The target is an HTH hxlR-type domain-containing protein: MPVPDGGGCGADHATSEVRRVLDRVGDKWSVLILGTLSGGPLRFTELLHGISGISQRMLTLNLRQLERDGLVSRTVHAVVPPRVDYELTDLGRTLLPPVLALVQWAMENTDEIQGHREGFDAQAAGGQA

The starting design is a 63-residue minibinder: HPMTKEELIAGQLKAMKEYAKASNLYEEAKAKSRKSEEYKIRKKEAREAFAEWSWYIFRLENF

Predicted complex (target, then binder):
């Protein structure tokens, strides 16, 4: 069954792409991977050893997602033994400054946010008074 | 004397490793208590490590 296409479809695409980007900036491993790659291509093991606390499974999943979203590219060099490099795409590089600014803001404001959350939760729990 | 691109890349990677470690310690301390001296120290360290890492990223973007 055909789905209507129109100018509205273009807006739906932009909204979906914005949501995908927001999902990446909300994922701590994605942020660390993107920032780590800012200096140039790295191999999987360099990322694995460079990002404290990431498991092989989490790194694999995040790299696959970042590649799927066009933020990271994966290159297999036909040498012996084969070398696989990961690097930021041009798109990924443009995402990095706003992501870092958001992380900095969050770190500076986390205690104030928590205080507001606790106040809200206390009022919701005591709404019967 | 200006840093070379290679020096900036190496510095970025080192700063990233320090930020990742500091961030993990900060989150661990935060989970225990947001009022402890350990939390205050780890938060400061994580903010400083992040600032240094961001500086290297900025330099590389503008190289």
């Amino acid at each position: 069954m055909p789905v209507p296409d129109g100018g509205g479809c273009g807006a739906d695409h932009a909204t979906s792409e914005v949501r995908r980007v927001l999902d990446r900036v909300g994922d701590k491993w994605s942020v660390l991977i993107l920032g780590t790659l800012s200096g140039g291509p790295l191999r999987f093991t360099e990322l694995l050893h460079g990002i404290s606390g990431i498991s092989q499974r989490m790194l694999t999943l995040n790299l696959r997602q970042l590649e799927r979203d066009g933020l990271v590219s994966r290159t297999v060099h036909a040498v012996v033994p084969p070398r696989v490099d990961y690097e930021l795409t041009d798109l990924g590089r443009t995402l990095l400054p706003p992501v870092l600014a958001l992380v900095q803001w969050a770190m500076e404001n986390t205690d104030e946010i928590q205080g507001h959350r606790e106040g809200f939760d206390a009022q919701a729990a005591g709404g019967q008074a | 004397h200006p840093m070379t691109k290679e020096e900036l890349i190496a510095g970025q990677l080192k700063a990233m490793k320090e930020y990742a470690k500091a961030s993990n310690l900060y989150e661990e301390a935060k989970a225990k208590s947001r009022k402890s001296e350990e939390y205050k120290i780890r938060k400061k360290e994580a903010r400083e490590a992040f600032a240094e890492w961001s500086w290297y990223i900025f330099r590389l973007e503008n190289f």

The site is mostly helical, spanning target residues from Val31 to Ser52 and from Leu88 to Gln114. The binder has two helices joined by a loop. All structures and shifts in binding described here come from computation, and none has been checked by experiment.

Step 1 changes Arg34 to Asn in the binder's loop. The start cannot be placed reliably on the target, so the arginine's partners are unknown. The variant is predicted to bind more weakly, and its placement is too uncertain to show why.

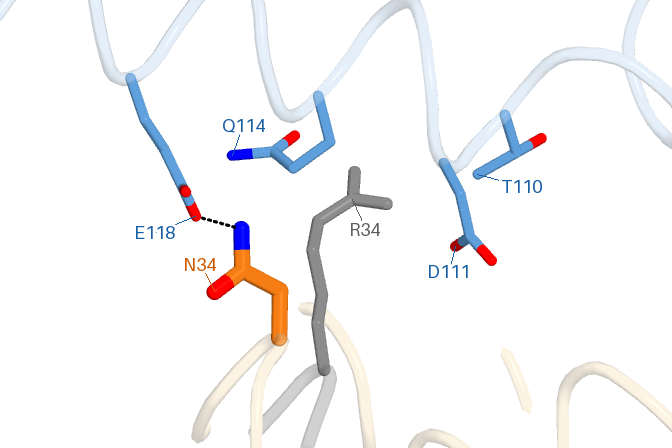
Binder Arg34 to Asn, with the old side chain gray, the new one orange, and target Thr110, Asp111, Gln114 and Glu118 blue. Each close-up shows one of several predicted models, with close polar atoms joined by dashes; only those that persist from model to model count as bonds in the text.

Step 2 combines Lys17 to Asn, in the first helix, with Arg34 to Ser. The pair is expected to hurt relative to the start. No dependable contacts emerge, and neither change can be singled out.

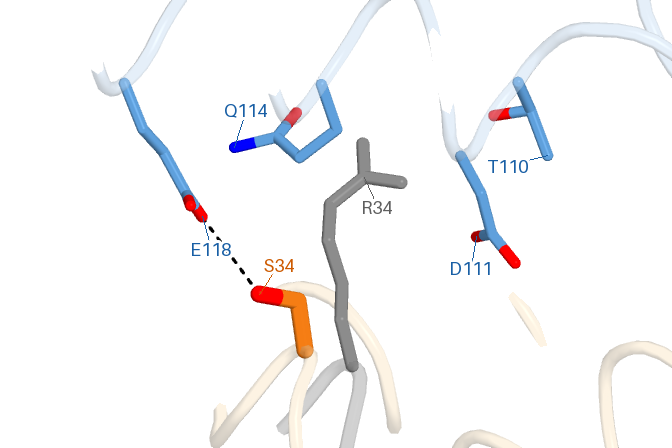
Arg34 to Ser, with target Asp111 and Gln114.

Step 3 pairs Arg34 to His with Leu60 to Asn, in the second helix. Predicted binding is again weaker, with no trustworthy structure to explain it.

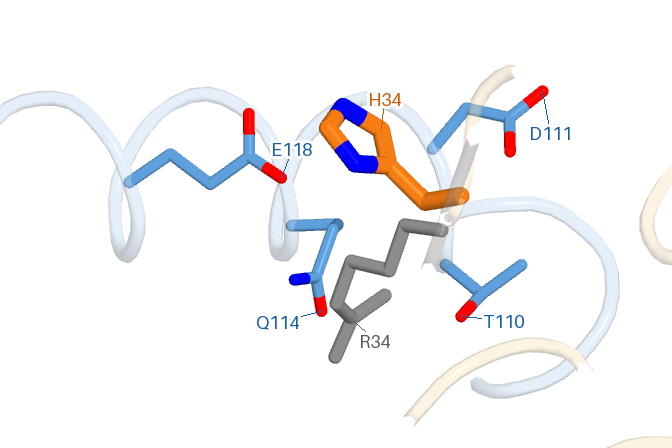
Arg34 to His, with target Asp111 and Gln114.

Step 4 changes Glu61 to Arg near the binder's C terminus, where contacts are likewise unknown. Predicted binding is about level, and the start remains the running best.

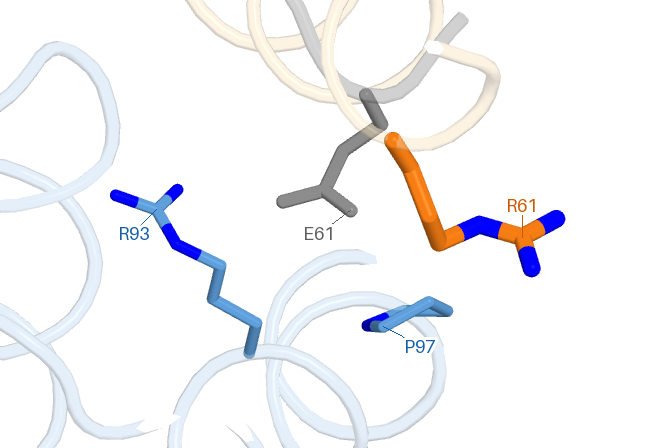
Glu61 to Arg, with target Arg93 and Pro97.

Step 5 changes Tyr26 to Trp in the first helix, with no partners established for the tyrosine. This design is predicted to bind far more tightly and becomes the running best. The binder now has a well-defined placement, with Trp26 against target Met107 and Thr110. The larger ring probably covers enough nonpolar surface to anchor it.

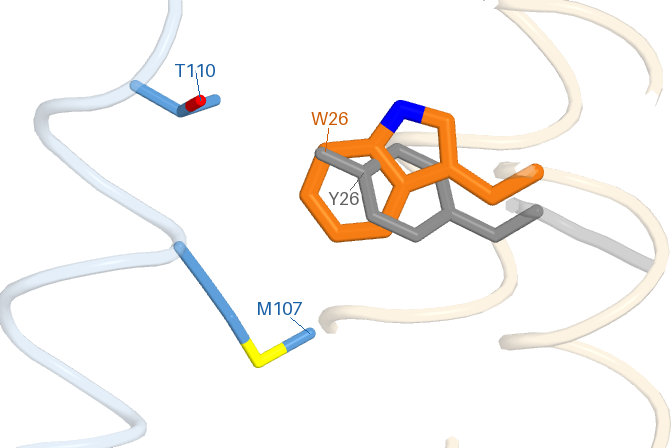
Tyr26 to Trp, with target Met107 and Thr110.

Step 6 changes Arg47 to Lys in the second helix, where the arginine lies against target Met107 and Glu108. Little difference is predicted, so Arg47 stays. Lysine keeps the Met107 contact and forms a salt bridge with Glu108, apparently an even trade between long, positive side chains.

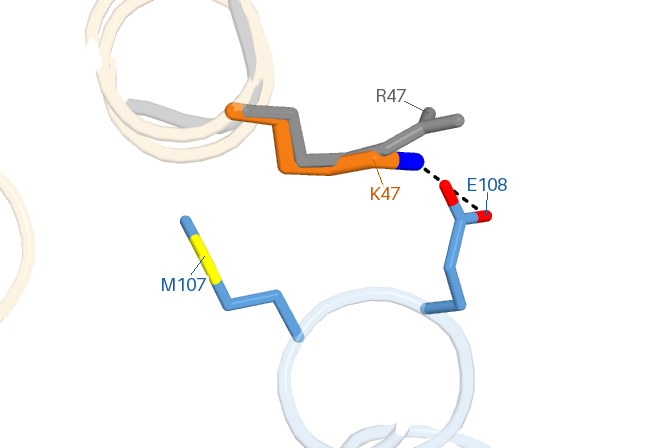
Arg47 to Lys, with target Met107 and Glu108.

Step 7 changes Gln12 to Met in the first helix. The glutamine rests on target Thr36 and hydrogen bonds to its backbone. The change is expected to hurt badly. Methionine still touches Thr36 but lacks the amide, so the lost hydrogen bond is a plausible cost.

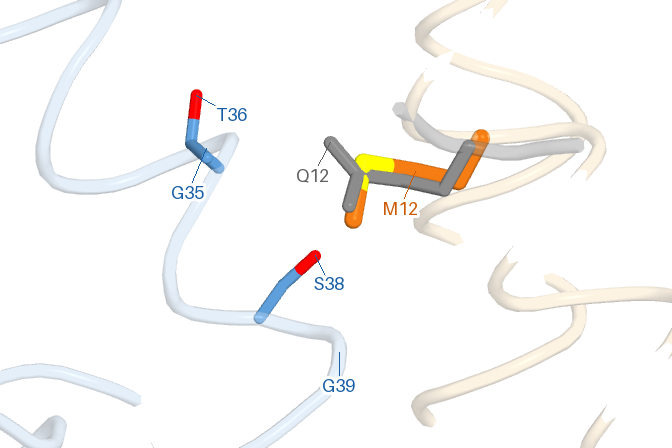
Gln12 to Met, with target Gly35, Thr36, Ser38 and Gly39.

Step 8 changes Arg34 to Lys. In the running best, this arginine forms a salt bridge with target Asp111 and touches Gln114. The variant is predicted to bind more weakly. Lysine keeps Gln114 but loses the bridge, and binder Tyr39 no longer rests against Asp111, although binder Asn24 gains a hydrogen bond to the target's Ser52 backbone. Charge alone seems insufficient without arginine's reach and broad tip.

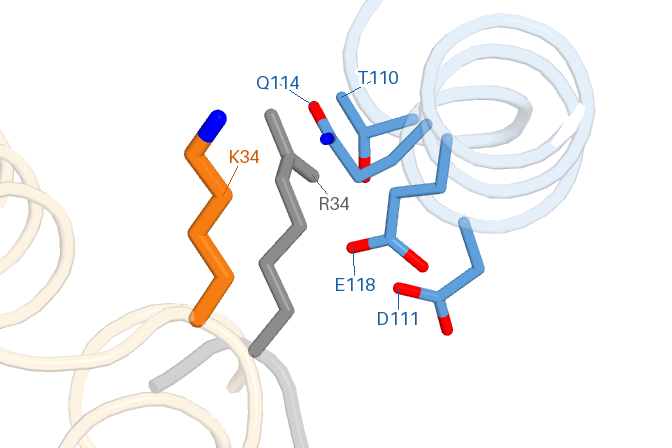
Arg34 to Lys, with target Asp111 and Gln114.

Step 9 changes Ala46 to Val, at a second-helix position that only grazes target Met107. Predicted binding is far weaker. Valine makes fuller contact with Met107 while binder Trp26 loses its own, suggesting that the branched side chain crowds out a more valuable interaction.

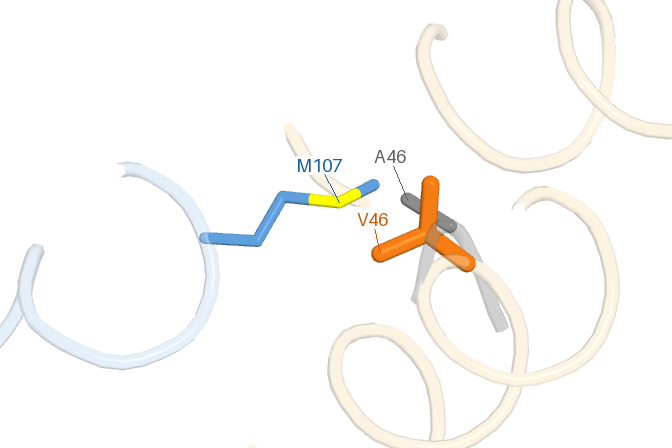
Ala46 to Val, with target Met107.

Step 10 changes Gln12 to Arg, replacing the amide that sits against target Thr36 and bonds to its backbone. This is expected to hurt greatly. Arginine retains the hydrogen bond but loses the packing. Taken with the methionine result, this suggests the position needs both together.

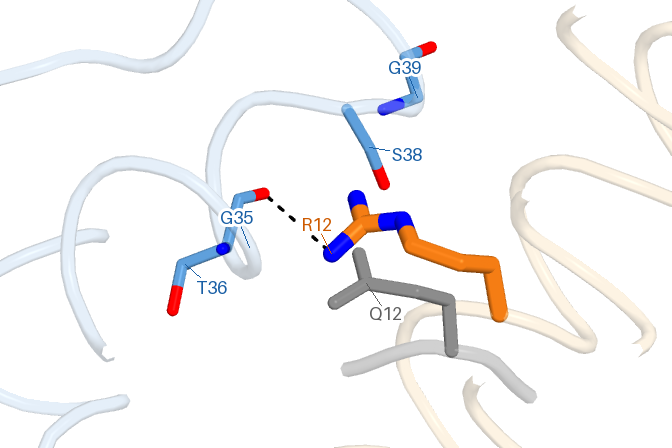
Gln12 to Arg, with target Gly35, Thr36, Ser38 and Gly39.

Step 11 combines Arg47 to Tyr with Phe50 to Leu. The arginine touches target Met107 and Glu108, and the phenylalanine sits among Leu100, Val103, Gln104 and Met107. The pair is predicted to bind more weakly. Tyr47 keeps the arginine's partners and hydrogen bonds to Gln104 and Glu108. Leu50 meets the same residues as the ring but may fill the space less well. First-helix contacts also shift, including loss of the bond from Gln12 to target Thr36, so this step alone cannot assign blame.

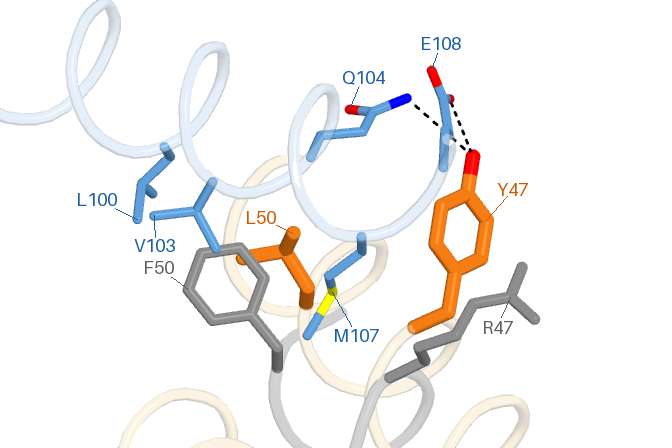
Arg47 to Tyr and Phe50 to Leu, with target Leu100, Val103, Gln104, Met107 and Glu108.

Step 12 pairs Leu60 to Ser with Glu61 to His. The leucine covers target Gly39, and the glutamate forms a salt bridge with Arg93. Much weaker binding is predicted. Ser60 finds no lasting partner, His61 touches Arg93 without the bridge, and binder Gln12 again loses its bond to Thr36. Any of these losses could contribute.

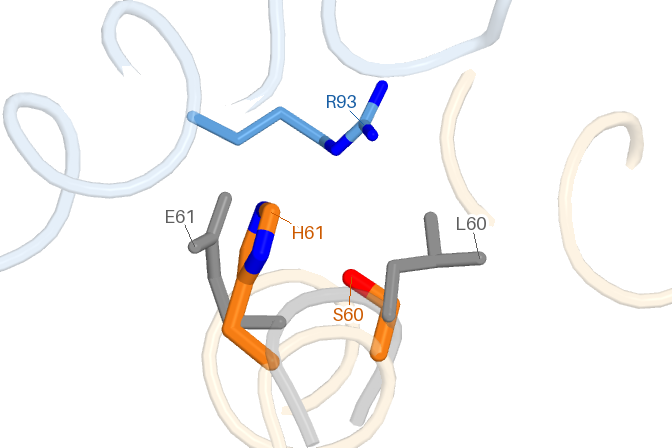
Leu60 to Ser and Glu61 to His, with target Arg93 and the old binder overlaid on the new pose.

Step 13 combines Ala20 to Ile with Glu61 to Ile. The alanine just brushes target Ser52, while the glutamate pairs with Arg93. The design is predicted to bind far more tightly, and both changes enter the running best. Ile20 reaches target Leu32, Ile51 and Ser52, and Ile61 lies against Ser38, Arg93 and Pro97. Binder Lys17 also gains hydrogen bonds to the backbone of target His49 and Gly50. Added nonpolar burial probably outweighs the lost salt bridge, though each isoleucine's share is unknown.

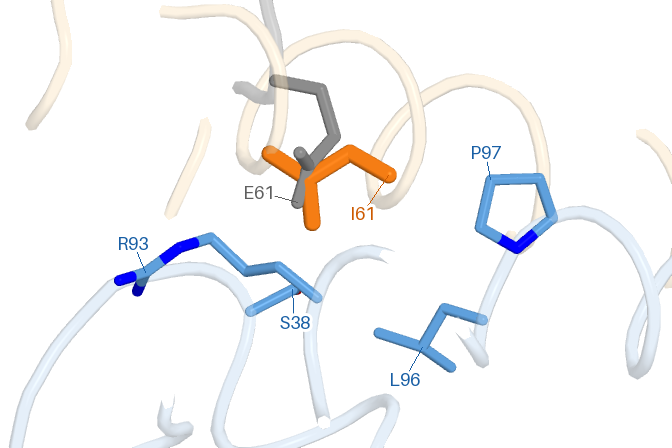
Glu61 to Ile, with target Ser38, Arg93, Leu96 and Pro97.

Step 14 changes Leu60 to His, where the leucine now covers target Ser38 and Gly39. Predicted binding weakens sharply. Histidine meets the same residues, so local contacts do not explain the drop. The polar ring may fit less well and disturb the wider interface, where binder Gln12 switches its bond from target Thr36 to Gly35 and Lys17 loses its bond to Gly50.

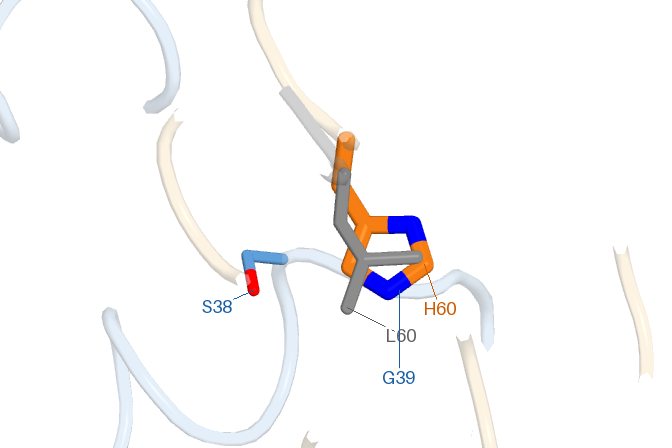
Leu60 to His, with target Ser38 and Gly39.

Step 15 pairs Met16 to Val with Phe58 to Leu. The methionine contacts target Leu32, Thr36, Gly50 and Ile51, whereas the phenylalanine has no consistent target partner. The pair is expected to help and joins the running best. Val16 only skims the target, but Leu58 settles against Pro97 and Leu100. That new nonpolar contact may drive the gain, or the smaller valine may ease the fit of the first helix; the two effects are not separated.

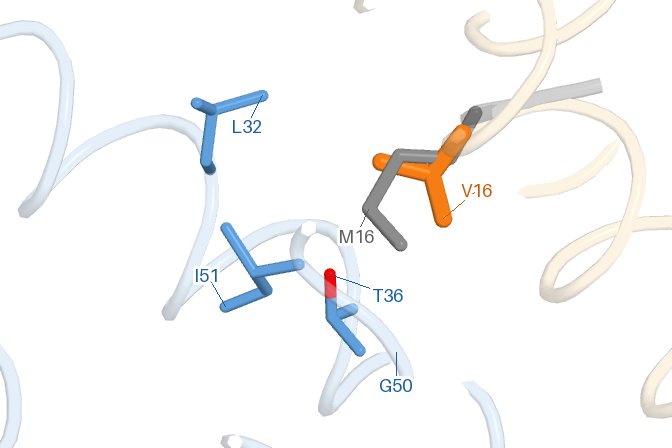
Met16 to Val, with target Leu32, Thr36, Gly50 and Ile51.

Step 16 combines Gln12 to Leu with Tyr39 to Lys. The old residues hydrogen bond to the target's Thr36 backbone and Asp111, respectively. The variant is predicted to bind far more weakly. Leu12 touches Thr36 without bonding, Lys39 makes no stable contact, and binder Arg34 loses its hold on Asp111 and Gln114. Losing polar contacts in two regions is the likely cause.

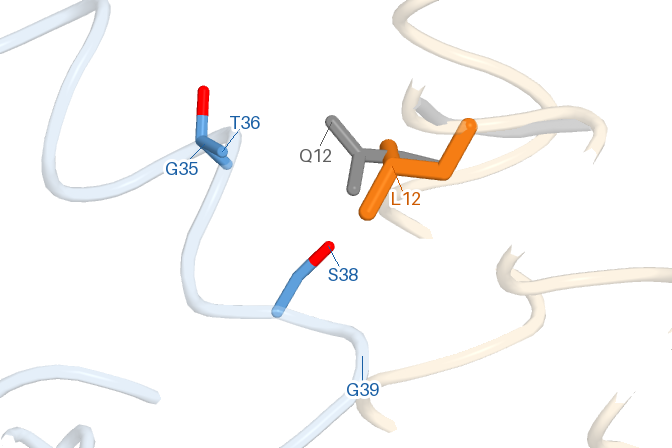
Gln12 to Leu, with target Gly35, Thr36, Ser38 and Gly39.

Step 17 changes Arg47 to Tyr alone, beside target Met107 and Glu108. Predicted binding is essentially unchanged, and Arg47 is kept. Tyrosine's new hydrogen bonds to Gln104 and Glu108 perhaps only offset the lost charge. This points to Phe50 to Leu as the liability in step 11, although the surrounding design differs.

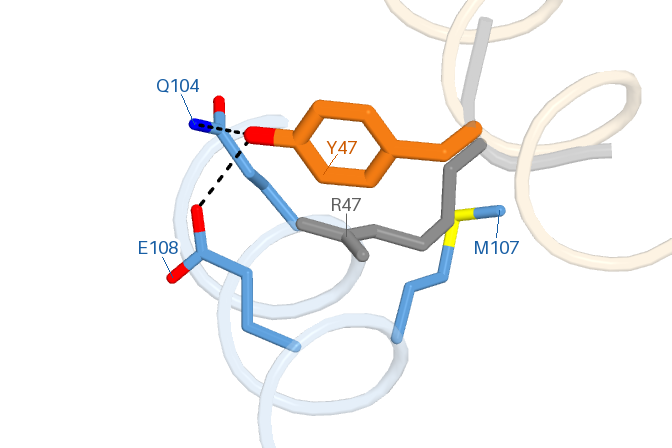
Arg47 to Tyr, with target Gln104, Met107 and Glu108.

The best design overall comes from step 15 and carries Met16 to Val, Ala20 to Ile, Tyr26 to Trp, Phe58 to Leu and Glu61 to Ile. Its interface is modelled with confidence, and it is predicted to bind far more tightly than the start.

Its sequence is: HPMTKEELIAGQLKAVKEYIKASNLWEEAKAKSRKSEEYKIRKKEAREAFAEWSWYILRLINF

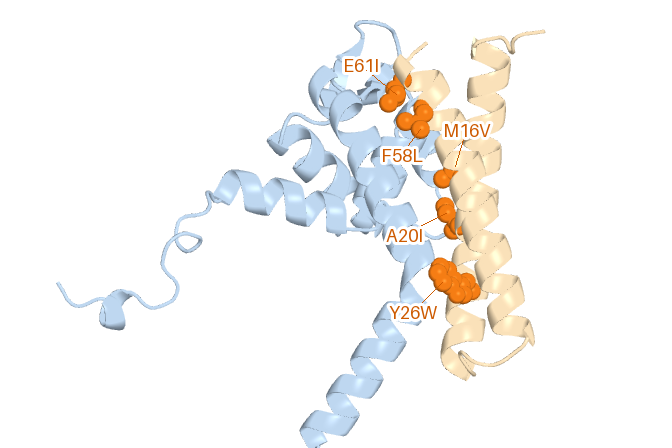
The whole final complex, with the target pale blue, the binder pale orange and side chains that differ from the start as orange spheres.

Against this target, the predictions favor a broad nonpolar face held by specific polar contacts. Binder Trp26, on target Met107 and Thr110, has the clearest individual support. Ile20 near target Leu32 and Ile61 near Pro97 are favored as a pair, as are Val16 and Leu58. Binder position 50 appears to prefer phenylalanine to leucine, and position 60 a nonpolar side chain over target Ser38 and Gly39. Binder Trp53 and Ile57 also contribute to the modelled face but are untested.

Among the binder's polar residues, the predictions favor Gln12 at the target's Thr36 backbone and Arg34 at Asp111, probably supported by Tyr39, while position 47 accepts arginine, lysine or tyrosine. They argue against adding bulk at Ala46, placing a polar residue at position 60, or replacing Gln12 or Arg34 with side chains that preserve only part of their contacts.